User: The target is a YmaF family protein from Paenibacillaceae, possibly a single domain of it: MLSPKPIDRYGSPSHAHYARVVSSMQLGHLHKIDFFTYPVNGSGSDGHFHDYQGVTRVASYDGQVHFHRFYGITGPAIALPDGSHYHRFSGNVDDEPFSFEGGSYKTVLTIPRHMHFYSGVTGSGLGYEPSGW

The starting binder is a nanobody: QVQLVESGGGLVQAGGSLRLSCAASGFTASIHNVHWYRQAPGKEREWVAAISPGGGDTHYADSVKGRFTISRDNAKNTVYLQMNSLKPEDTAVYYCNVKLRVGGLGREWYWGQGTQVTVSS

Folding the sequences together gives this model.
């Protein structure tokens, strides 16, 4: 074994970002979207990015509530003059509408499949992993 | 059963090209982020490239920018890594990788078994 894991040698904590956006309107509704990214070790000048995933907040179609899954990858780190950084992101949510029943996702068959576009920027880096990863 | 299978590796002379494939089964890869990593003997696994759902966002390690292109074919549930202008330092086993949420609550990394790329000078 020629080298250790990089994270445990450098003393820099992994960091994550929070994001909150509203999706595009589709079928007469929109979804609020918020997430924390997966953590990485990185700085605002190294071009790093973060994976993210989650579920939207619920919205109604024809009186029935649902949410969508989403996955994405941010753009590269964009440095700010104060030494912090942020990332741009965009994507579409998965087109399958779900509800949460009995510990699992269940497709809401009475809602047509549809997507919502979202885009935005993250907040500044948080110097440690948020609880709930 | 979630499975990733890499293929397309081989022996090539410096300056040559290869196209790697990552065939996915047991899940729909088109809605997940997919990464390529590589590992040379005696070195840590190194990130190479990433592609977002739908293919709209791609990212590359500095060492491969301009030479490698990641892409996907949703009809074949497959992600590709086109490697041009290959150098001896690209010699490694190449792996594709996804991170899945099982049941929406858990997280698991899935790796393929890898495909060997050897670039001779």
């Amino acid at each position: 074994m020629l080298s250790p894991k990089p994270i445990d040698r450098y003393g820099s904590p992994s960091h994550a970002h929070y994001a909150r956006v509203v999706s595009s309107m589709q079928l007469g509704h929109l979804h609020k979207i918020d997430f924390f990214t997966y953590p990485v070790n990185g700085s605002g000048s190294d071009g790093h990015f973060h994976d993210y995933q989650g579920v939207t907040r619920v919205a109604s179609y024809d009186g029935q509530v649902h949410f969508h899954r989403f996955y994405g990858i941010t753009g590269p780190a964009i440095a700010l003059p104060d030494g912090s950084h942020y990332h741009r992101f965009s994507g579409n949510v998965d087109d399958e509408p779900f509800s949460f029943e009995g510990g699992s996702y269940k497709t809401v068959l009475t809602i047509p499949r549809h997507m919502h576009f979202y885009s935005g920027v993250t907040g500044s880096g948080l110097g440690y992993e948020p609880s709930g990863w | 059963q979630v499975q990733l299978v890499e293929s397309g590796g081989g022996l090539v002379q410096a300056g040559g090209s290869l196209r790697l494939s990552c065939a996915a089964s047991g899940f729909t890869a088109s809605i997940h982020n997919v990464h390529w990593y590589r590992q040379a003997p005696g070195k840590e696994r190194e990130w190479v490239a990433a592609i977002s759902p739908g293919g709209g966002d791609t990212h590359y390690a500095d060492s491969v920018k301009g030479r490698f292109t990641i892409s996907r074919d949703n009809a074949k549930n497959t992600v590709y890594l086109q490697m041009n202008s290959l150098k001896p330092e690209d010699t490694a086993v190449y792996y594709c990788n996804v991170k899945l949420r099982v049941g929406g609550l858990g997280r698991e990394w899935y790796w393929g078994q890898g495909t060997q790329v050897t670039v001779s000078s």

Where does it sit?

Expert: It lies across target strands and loops that include Tyr38, Phe49, Asp51, Gln53 and the stretch from Tyr71 to Gly75. All three binder CDR loops take part, along with framework Trp47. Numbering is sequential along each chain, with no antibody scheme. The structures and outcomes here are computed, with each verdict coming from a predicted interface and none from an experiment.

User: What happens with N33H and G104R together?

Expert: The pair gives a large predicted loss. In CDR1, binder Asn33 hydrogen-bonds to the target's Asp51 and Gly72 backbone and rests against Gly72 and Ile73, while Gly104 in CDR3 has no lasting contact. The variant cannot be placed reliably, and neither mutation can be blamed alone.

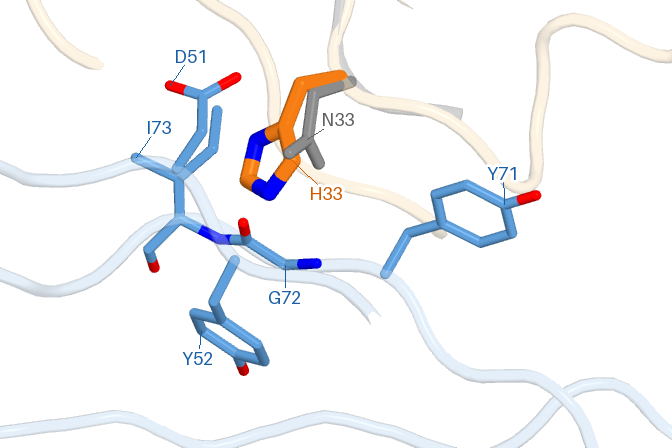
N33H overlaid on the earlier pose, with the old side chain gray, the new one orange, and target residues including Asp51, Gly72 and Ile73 blue. In every panel, a dashed line is a polar contact in that particular model; the discussion ignores those that don't recur across predictions.

User: And N33E with R101L?

Expert: This variant is computed to be unfavorable, and its pose is uncertain. Glutamate at binder position 33 may repel target Asp51, but CDR3 also gives up Arg101, which touches target Gln53, so the effects cannot be separated.

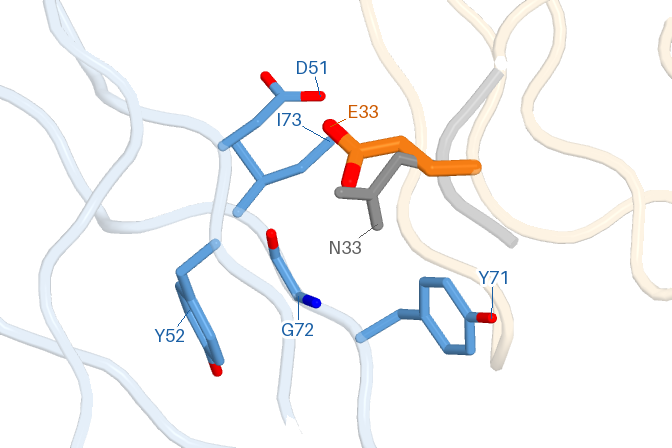
N33E overlaid on the earlier pose, near target Asp51, Gly72 and Ile73.

User: What about H32Y?

Expert: It brings a predicted loss. His32 in CDR1 leans on target Tyr71, and with tyrosine no dependable pose emerges. The larger ring may be hard to accommodate in this version of the binder.

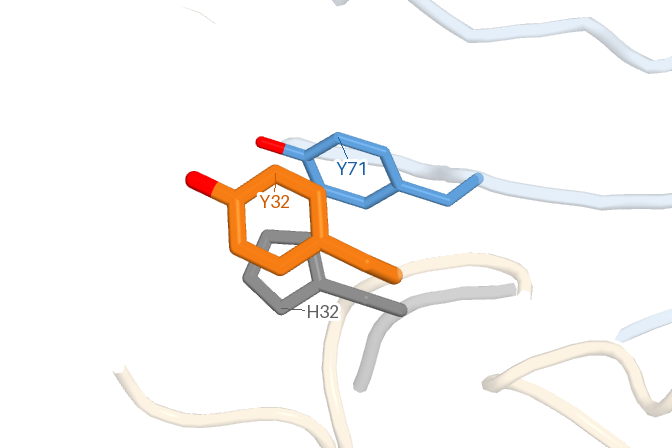
H32Y beside target Tyr71.

User: How does R101M fare?

Expert: R101M is predicted to boost binding. Binder Arg101 touches only target Gln53, whereas methionine also reaches Gly54 and Tyr71. A flexible, uncharged side chain probably settles more easily over this strand surface and its aromatic ring. This variant becomes the working design.

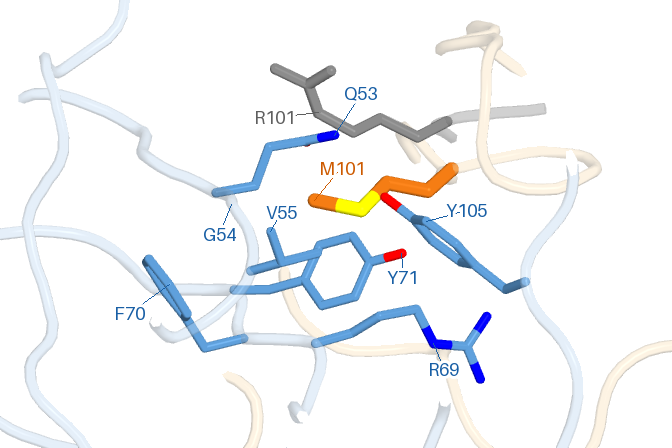
R101M among target Gln53, Gly54 and Tyr71.

User: What does D57I do on that background?

Expert: It gives a predicted gain and is kept. Asp57 in CDR2 only grazes target Ile73 and Ser90, while isoleucine sits against Ile73. The likely benefit is that a hydrophobic target side chain now meets a hydrophobic partner instead of a charge.

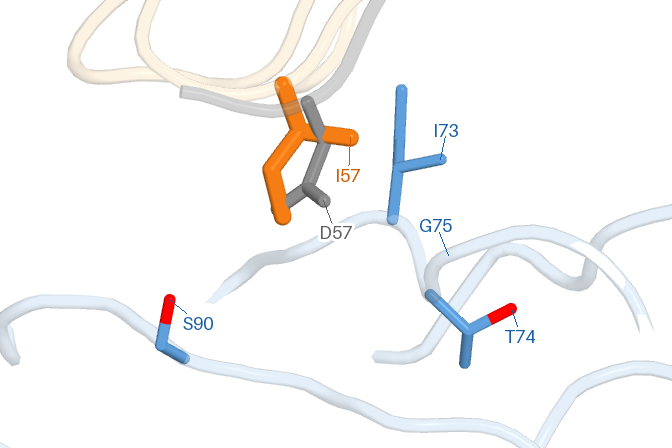
D57I near target Ile73 and Ser90.

User: And G103D?

Expert: The mutation is computed to be roughly neutral. Gly103 in CDR3 has no stable partner, and aspartate picks up a contact with target Ser104 that apparently adds little. The working design keeps glycine.

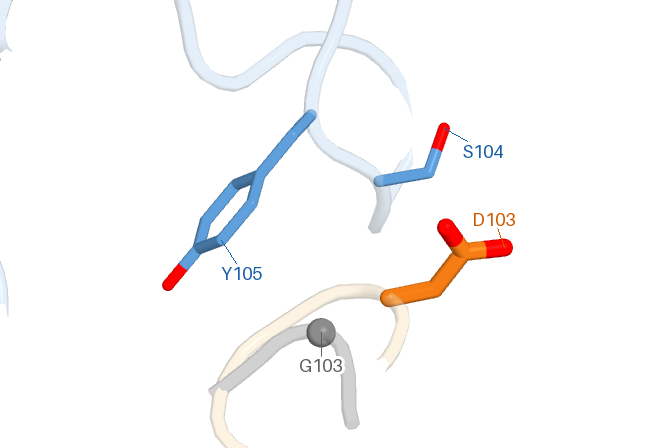
G103D beside target Ser104 and Tyr105.

User: What comes of S52R?

Expert: It is predicted to diminish binding sharply. Ser52 in CDR2 just brushes target Ile73, and the arginine variant has no trustworthy placement. A long, positive side chain may not fit where the small serine sits.

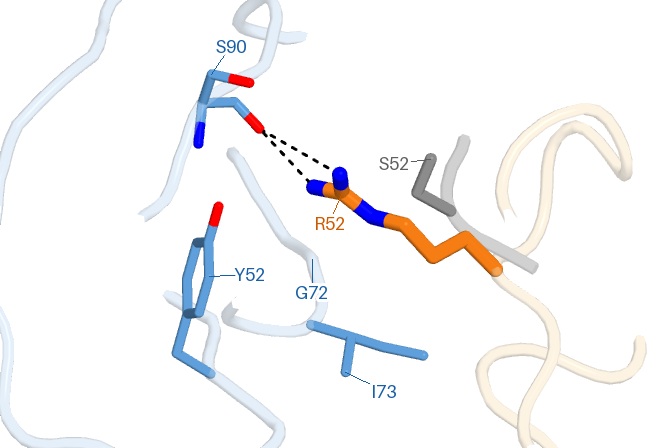
S52R near target Gly72, Ile73 and Ser90.

User: How about N33S?

Expert: The result is a large predicted loss, with no reliable pose. Serine can form hydrogen bonds, but it is probably too short to link target Asp51 and the Gly72 backbone as the binder's asparagine does.

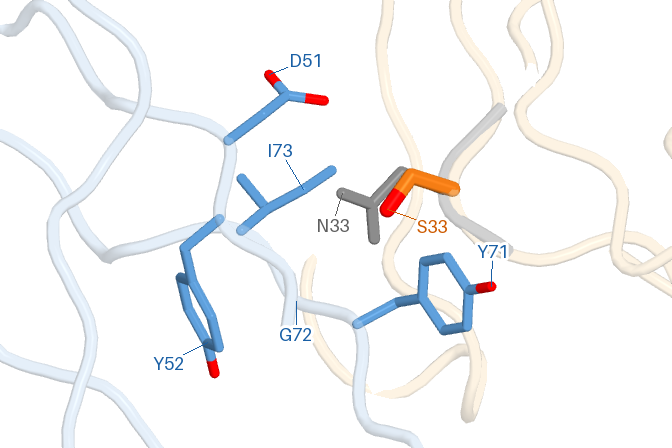
N33S overlaid on the earlier pose, with target Asp51, Gly72 and Ile73.

User: What does H35K do?

Expert: H35K is computed to be strongly unfavorable. His35 in CDR1 lies against target Phe49 and hydrogen-bonds to Asp51, while the lysine variant cannot be positioned with confidence. Lysine could complement the aspartate's charge, but it presumably cannot replace a compact ring that offers both packing and a directed hydrogen bond.

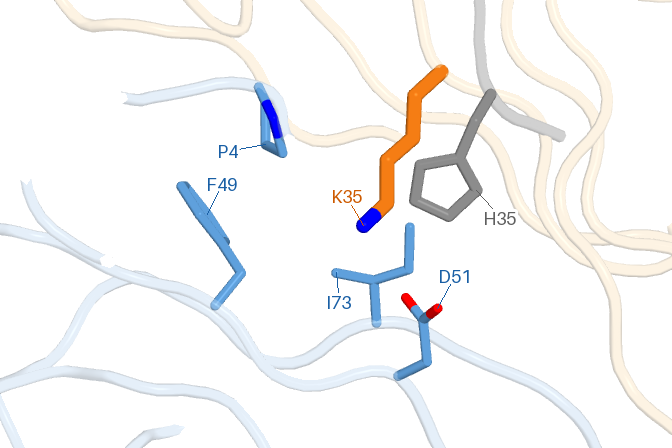
H35K near target Phe49, Asp51 and Ile73.

User: What if H32Y is combined with S52D?

Expert: Together they yield a predicted gain, and both enter the working design. Binder Tyr32 meets target Tyr71, as histidine does. Binder Asp52 makes fuller contact with target Ile73 than serine, and binder His59 picks up a contact with Ile73 too.

H32Y alone is unfavorable in the starting design, but that does not establish S52D as the cause here. It has no separate test, and the background now includes R101M and D57I.

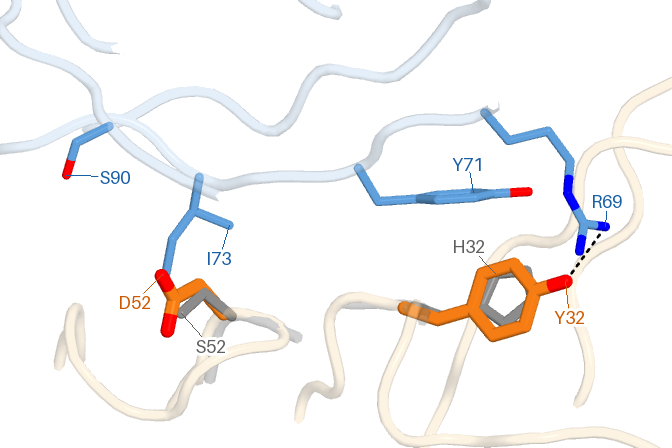
H32Y and S52D with target Arg69, Tyr71, Ile73 and Ser90.

User: And N33W?

Expert: Predicted binding falls steeply. No convincing pose is found, and the bulky indole seems unlikely to fit where binder Asn33 nestles against target Gly72 and Ile73, or to reproduce its hydrogen bonds.

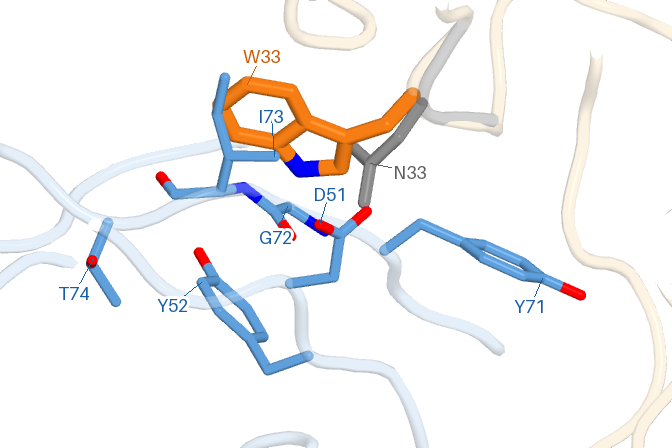
N33W overlaid on the earlier pose, beside target Asp51, Gly72 and Ile73.

User: How does K99Y compare?

Expert: It leaves predicted binding about the same. Either residue at this CDR3 position rests on target Tyr38. The tyrosine's backbone and binder Arg107 gain hydrogen bonds to target Gln53, while binder His59 loses its contact with target Ile73. These changes may offset one another, and Lys99 stays.

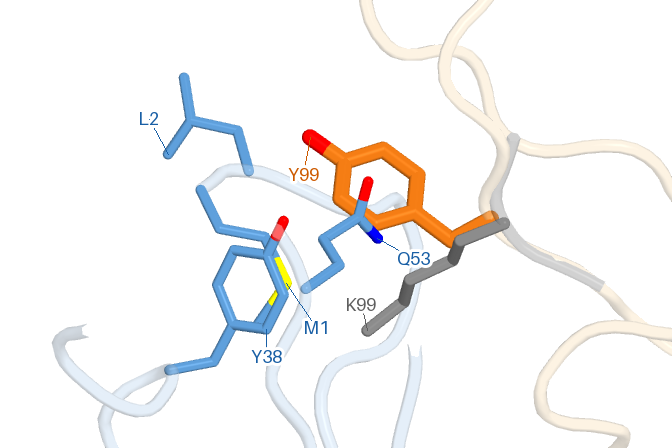
K99Y beside target Tyr38 and Gln53.

User: What about A29K with W109D?

Expert: This pair is computed to be favorable and is carried forward. Ala29 in CDR1 has no steady partner, but lysine forms salt bridges with target Asp94 and Asp95, although it also approaches the like-charged Arg113. Position 109 in CDR3 makes no persistent contact as either tryptophan or aspartate. Pairing with the acidic loop is a plausible explanation, but no variant separates the two mutations.

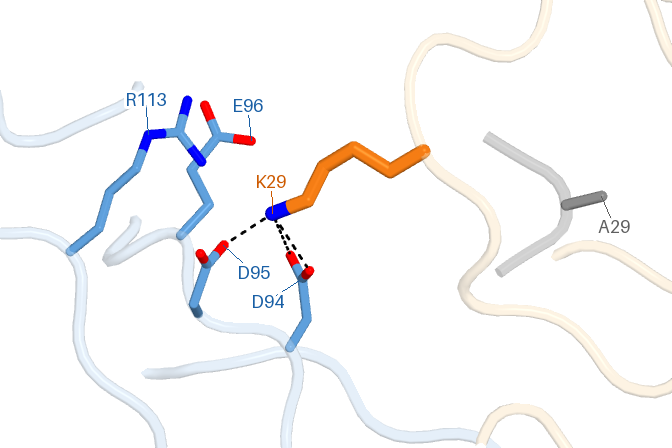
A29K, with the old binder overlaid on the new pose, near target Asp94, Asp95, Glu96 and Arg113.

User: What happens with N33Q?

Expert: A large predicted loss follows, and the binder's placement becomes uncertain. Glutamine keeps the amide of binder Asn33 and adds just one methylene. This suggests that the hydrogen bonds to target Asp51 and Gly72 depend on exact reach as well as chemistry.

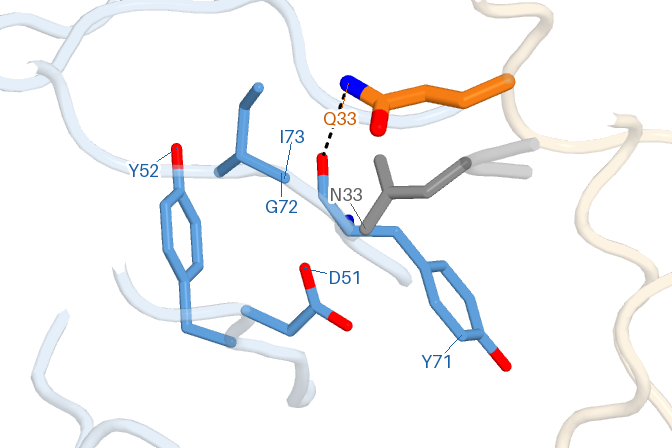
N33Q near target Asp51, Gly72 and Ile73.

User: And Y32F together with H59T?

Expert: They are predicted to diminish binding greatly. His59 in CDR2 spans target Phe49, Ile73, Gly75 and Pro76 and hydrogen-bonds to the Thr74 backbone, whereas threonine retains only Phe49. In CDR1, Phe32 sits against target Tyr71, which Tyr32 by now only skims, and binder Ile31 gains a contact with target Arg69. The lost histidine contacts look like the main cost, though Y32F may contribute.

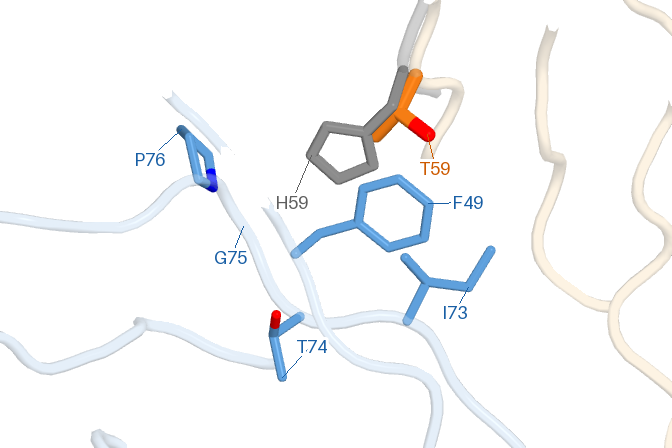
H59T with target Phe49 and Ile73 through Pro76.

User: How do I31M and H59K fare?

Expert: The combination is computed to be unfavorable. Ile31 in CDR1 touches target Tyr71 and Asp94, and methionine keeps only Asp94. Binder Lys59 still reaches target Phe49 and Ile73 but loses Gly75, Pro76 and the Thr74 hydrogen bond. Binder His35 also slips off target Phe49. Both mutated positions shed contacts, so either could matter.

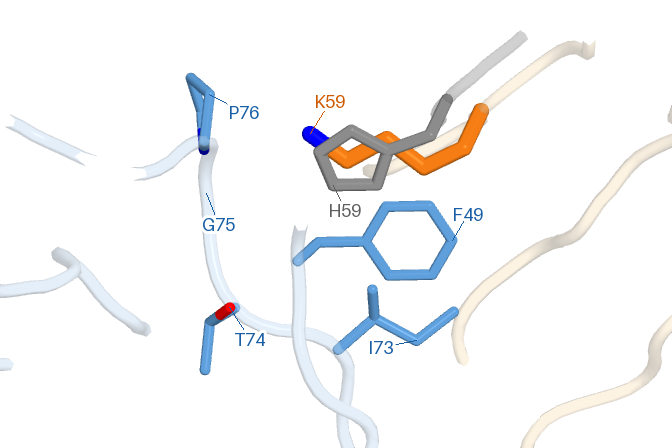
H59K beside target Phe49 and Ile73 through Pro76.

User: What about N33Y?

Expert: N33Y produces a heavy predicted loss, without a dependable pose. Tyrosine carries its hydroxyl at the far end of a large ring, probably out of position for the bonds that binder Asn33 makes to target Asp51 and Gly72.

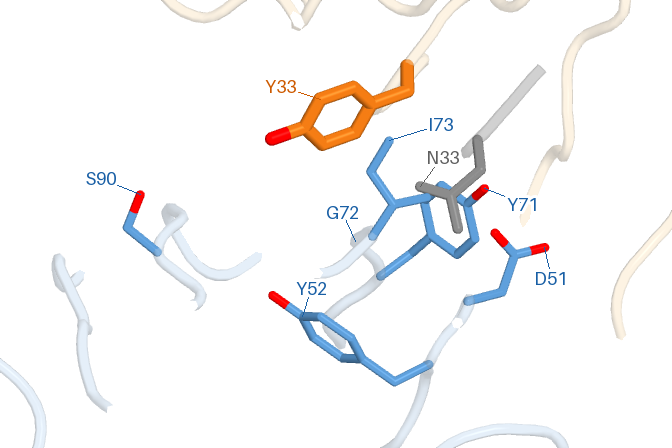
N33Y among target Asp51, Gly72 and Ile73.

User: And N33K with G103R?

Expert: This variant is computed to be highly unfavorable, and its placement is unresolved. Lysine might be expected to pair with target Asp51, but it likely cannot copy the close fit of binder Asn33. Binder Gly103 has no steady contact to lose, although an effect of arginine there cannot be excluded.

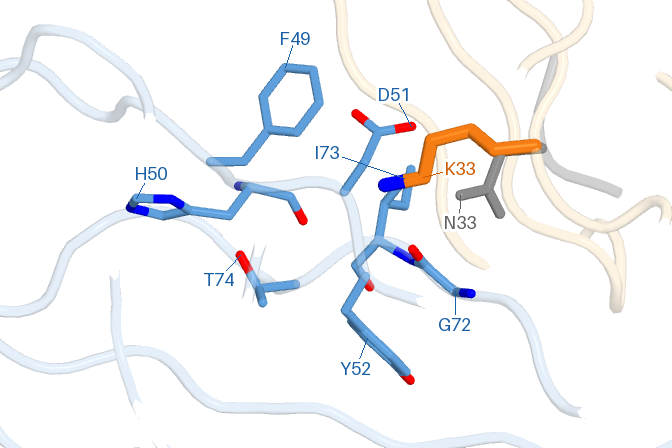
N33K overlaid on the earlier pose, near target Phe49, Asp51, Gly72 and Ile73.

User: Which design comes out best overall?

Expert: It is the working design carrying A29K, H32Y, S52D, D57I, R101M and W109D, which shows a large predicted gain over the start and a confidently modelled interface.

Its sequence is: QVQLVESGGGLVQAGGSLRLSCAASGFTKSIYNVHWYRQAPGKEREWVAAIDPGGGITHYADSVKGRFTISRDNAKNTVYLQMNSLKPEDTAVYYCNVKLMVGGLGREDYWGQGTQVTVSS

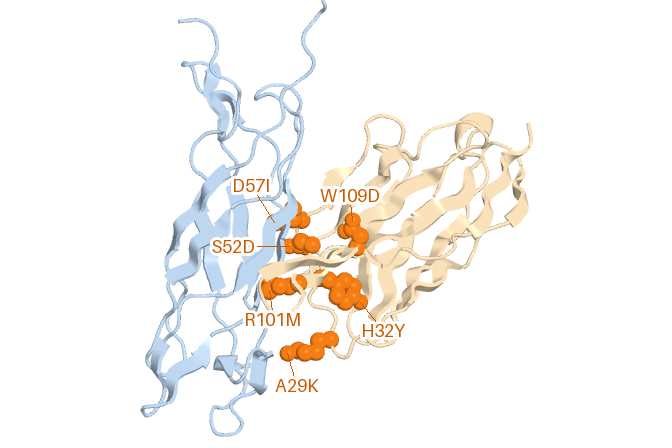
The whole final complex, with the target pale blue, the binder pale orange and the side chains that differ from the start as orange spheres.

User: What does this target want from a binder?

Expert: The predictions favor a precise polar core. Binder Asn33 links target Asp51 to the Gly72 backbone, binder His35 engages target Asp51 and Phe49, and binder His59 covers target Phe49 and the stretch from Ile73 to Pro76.

Around that core they favor nonpolar packing, with binder Met101 across target Gln53, Gly54 and Tyr71, and binder Ile57 on target Ile73. The binder's Trp47 and Ala50 also cover target Phe49, while its Lys99 and Arg107 meet target Tyr38. Binder Lys29, facing the target's acidic loop, is favored in company with Asp109, and binder Tyr32 and Asp52 are favored as a pair.

On the binder, the predictions argue against lysine at 35, arginine at 52 and, on the evidence of paired mutations, threonine or lysine at 59. Extra contacts from Tyr99 or Asp103 bring no clear benefit. Above all, they favor keeping Asn33, since every variant that replaces it, whether with something smaller, larger or charged, is a predicted loss.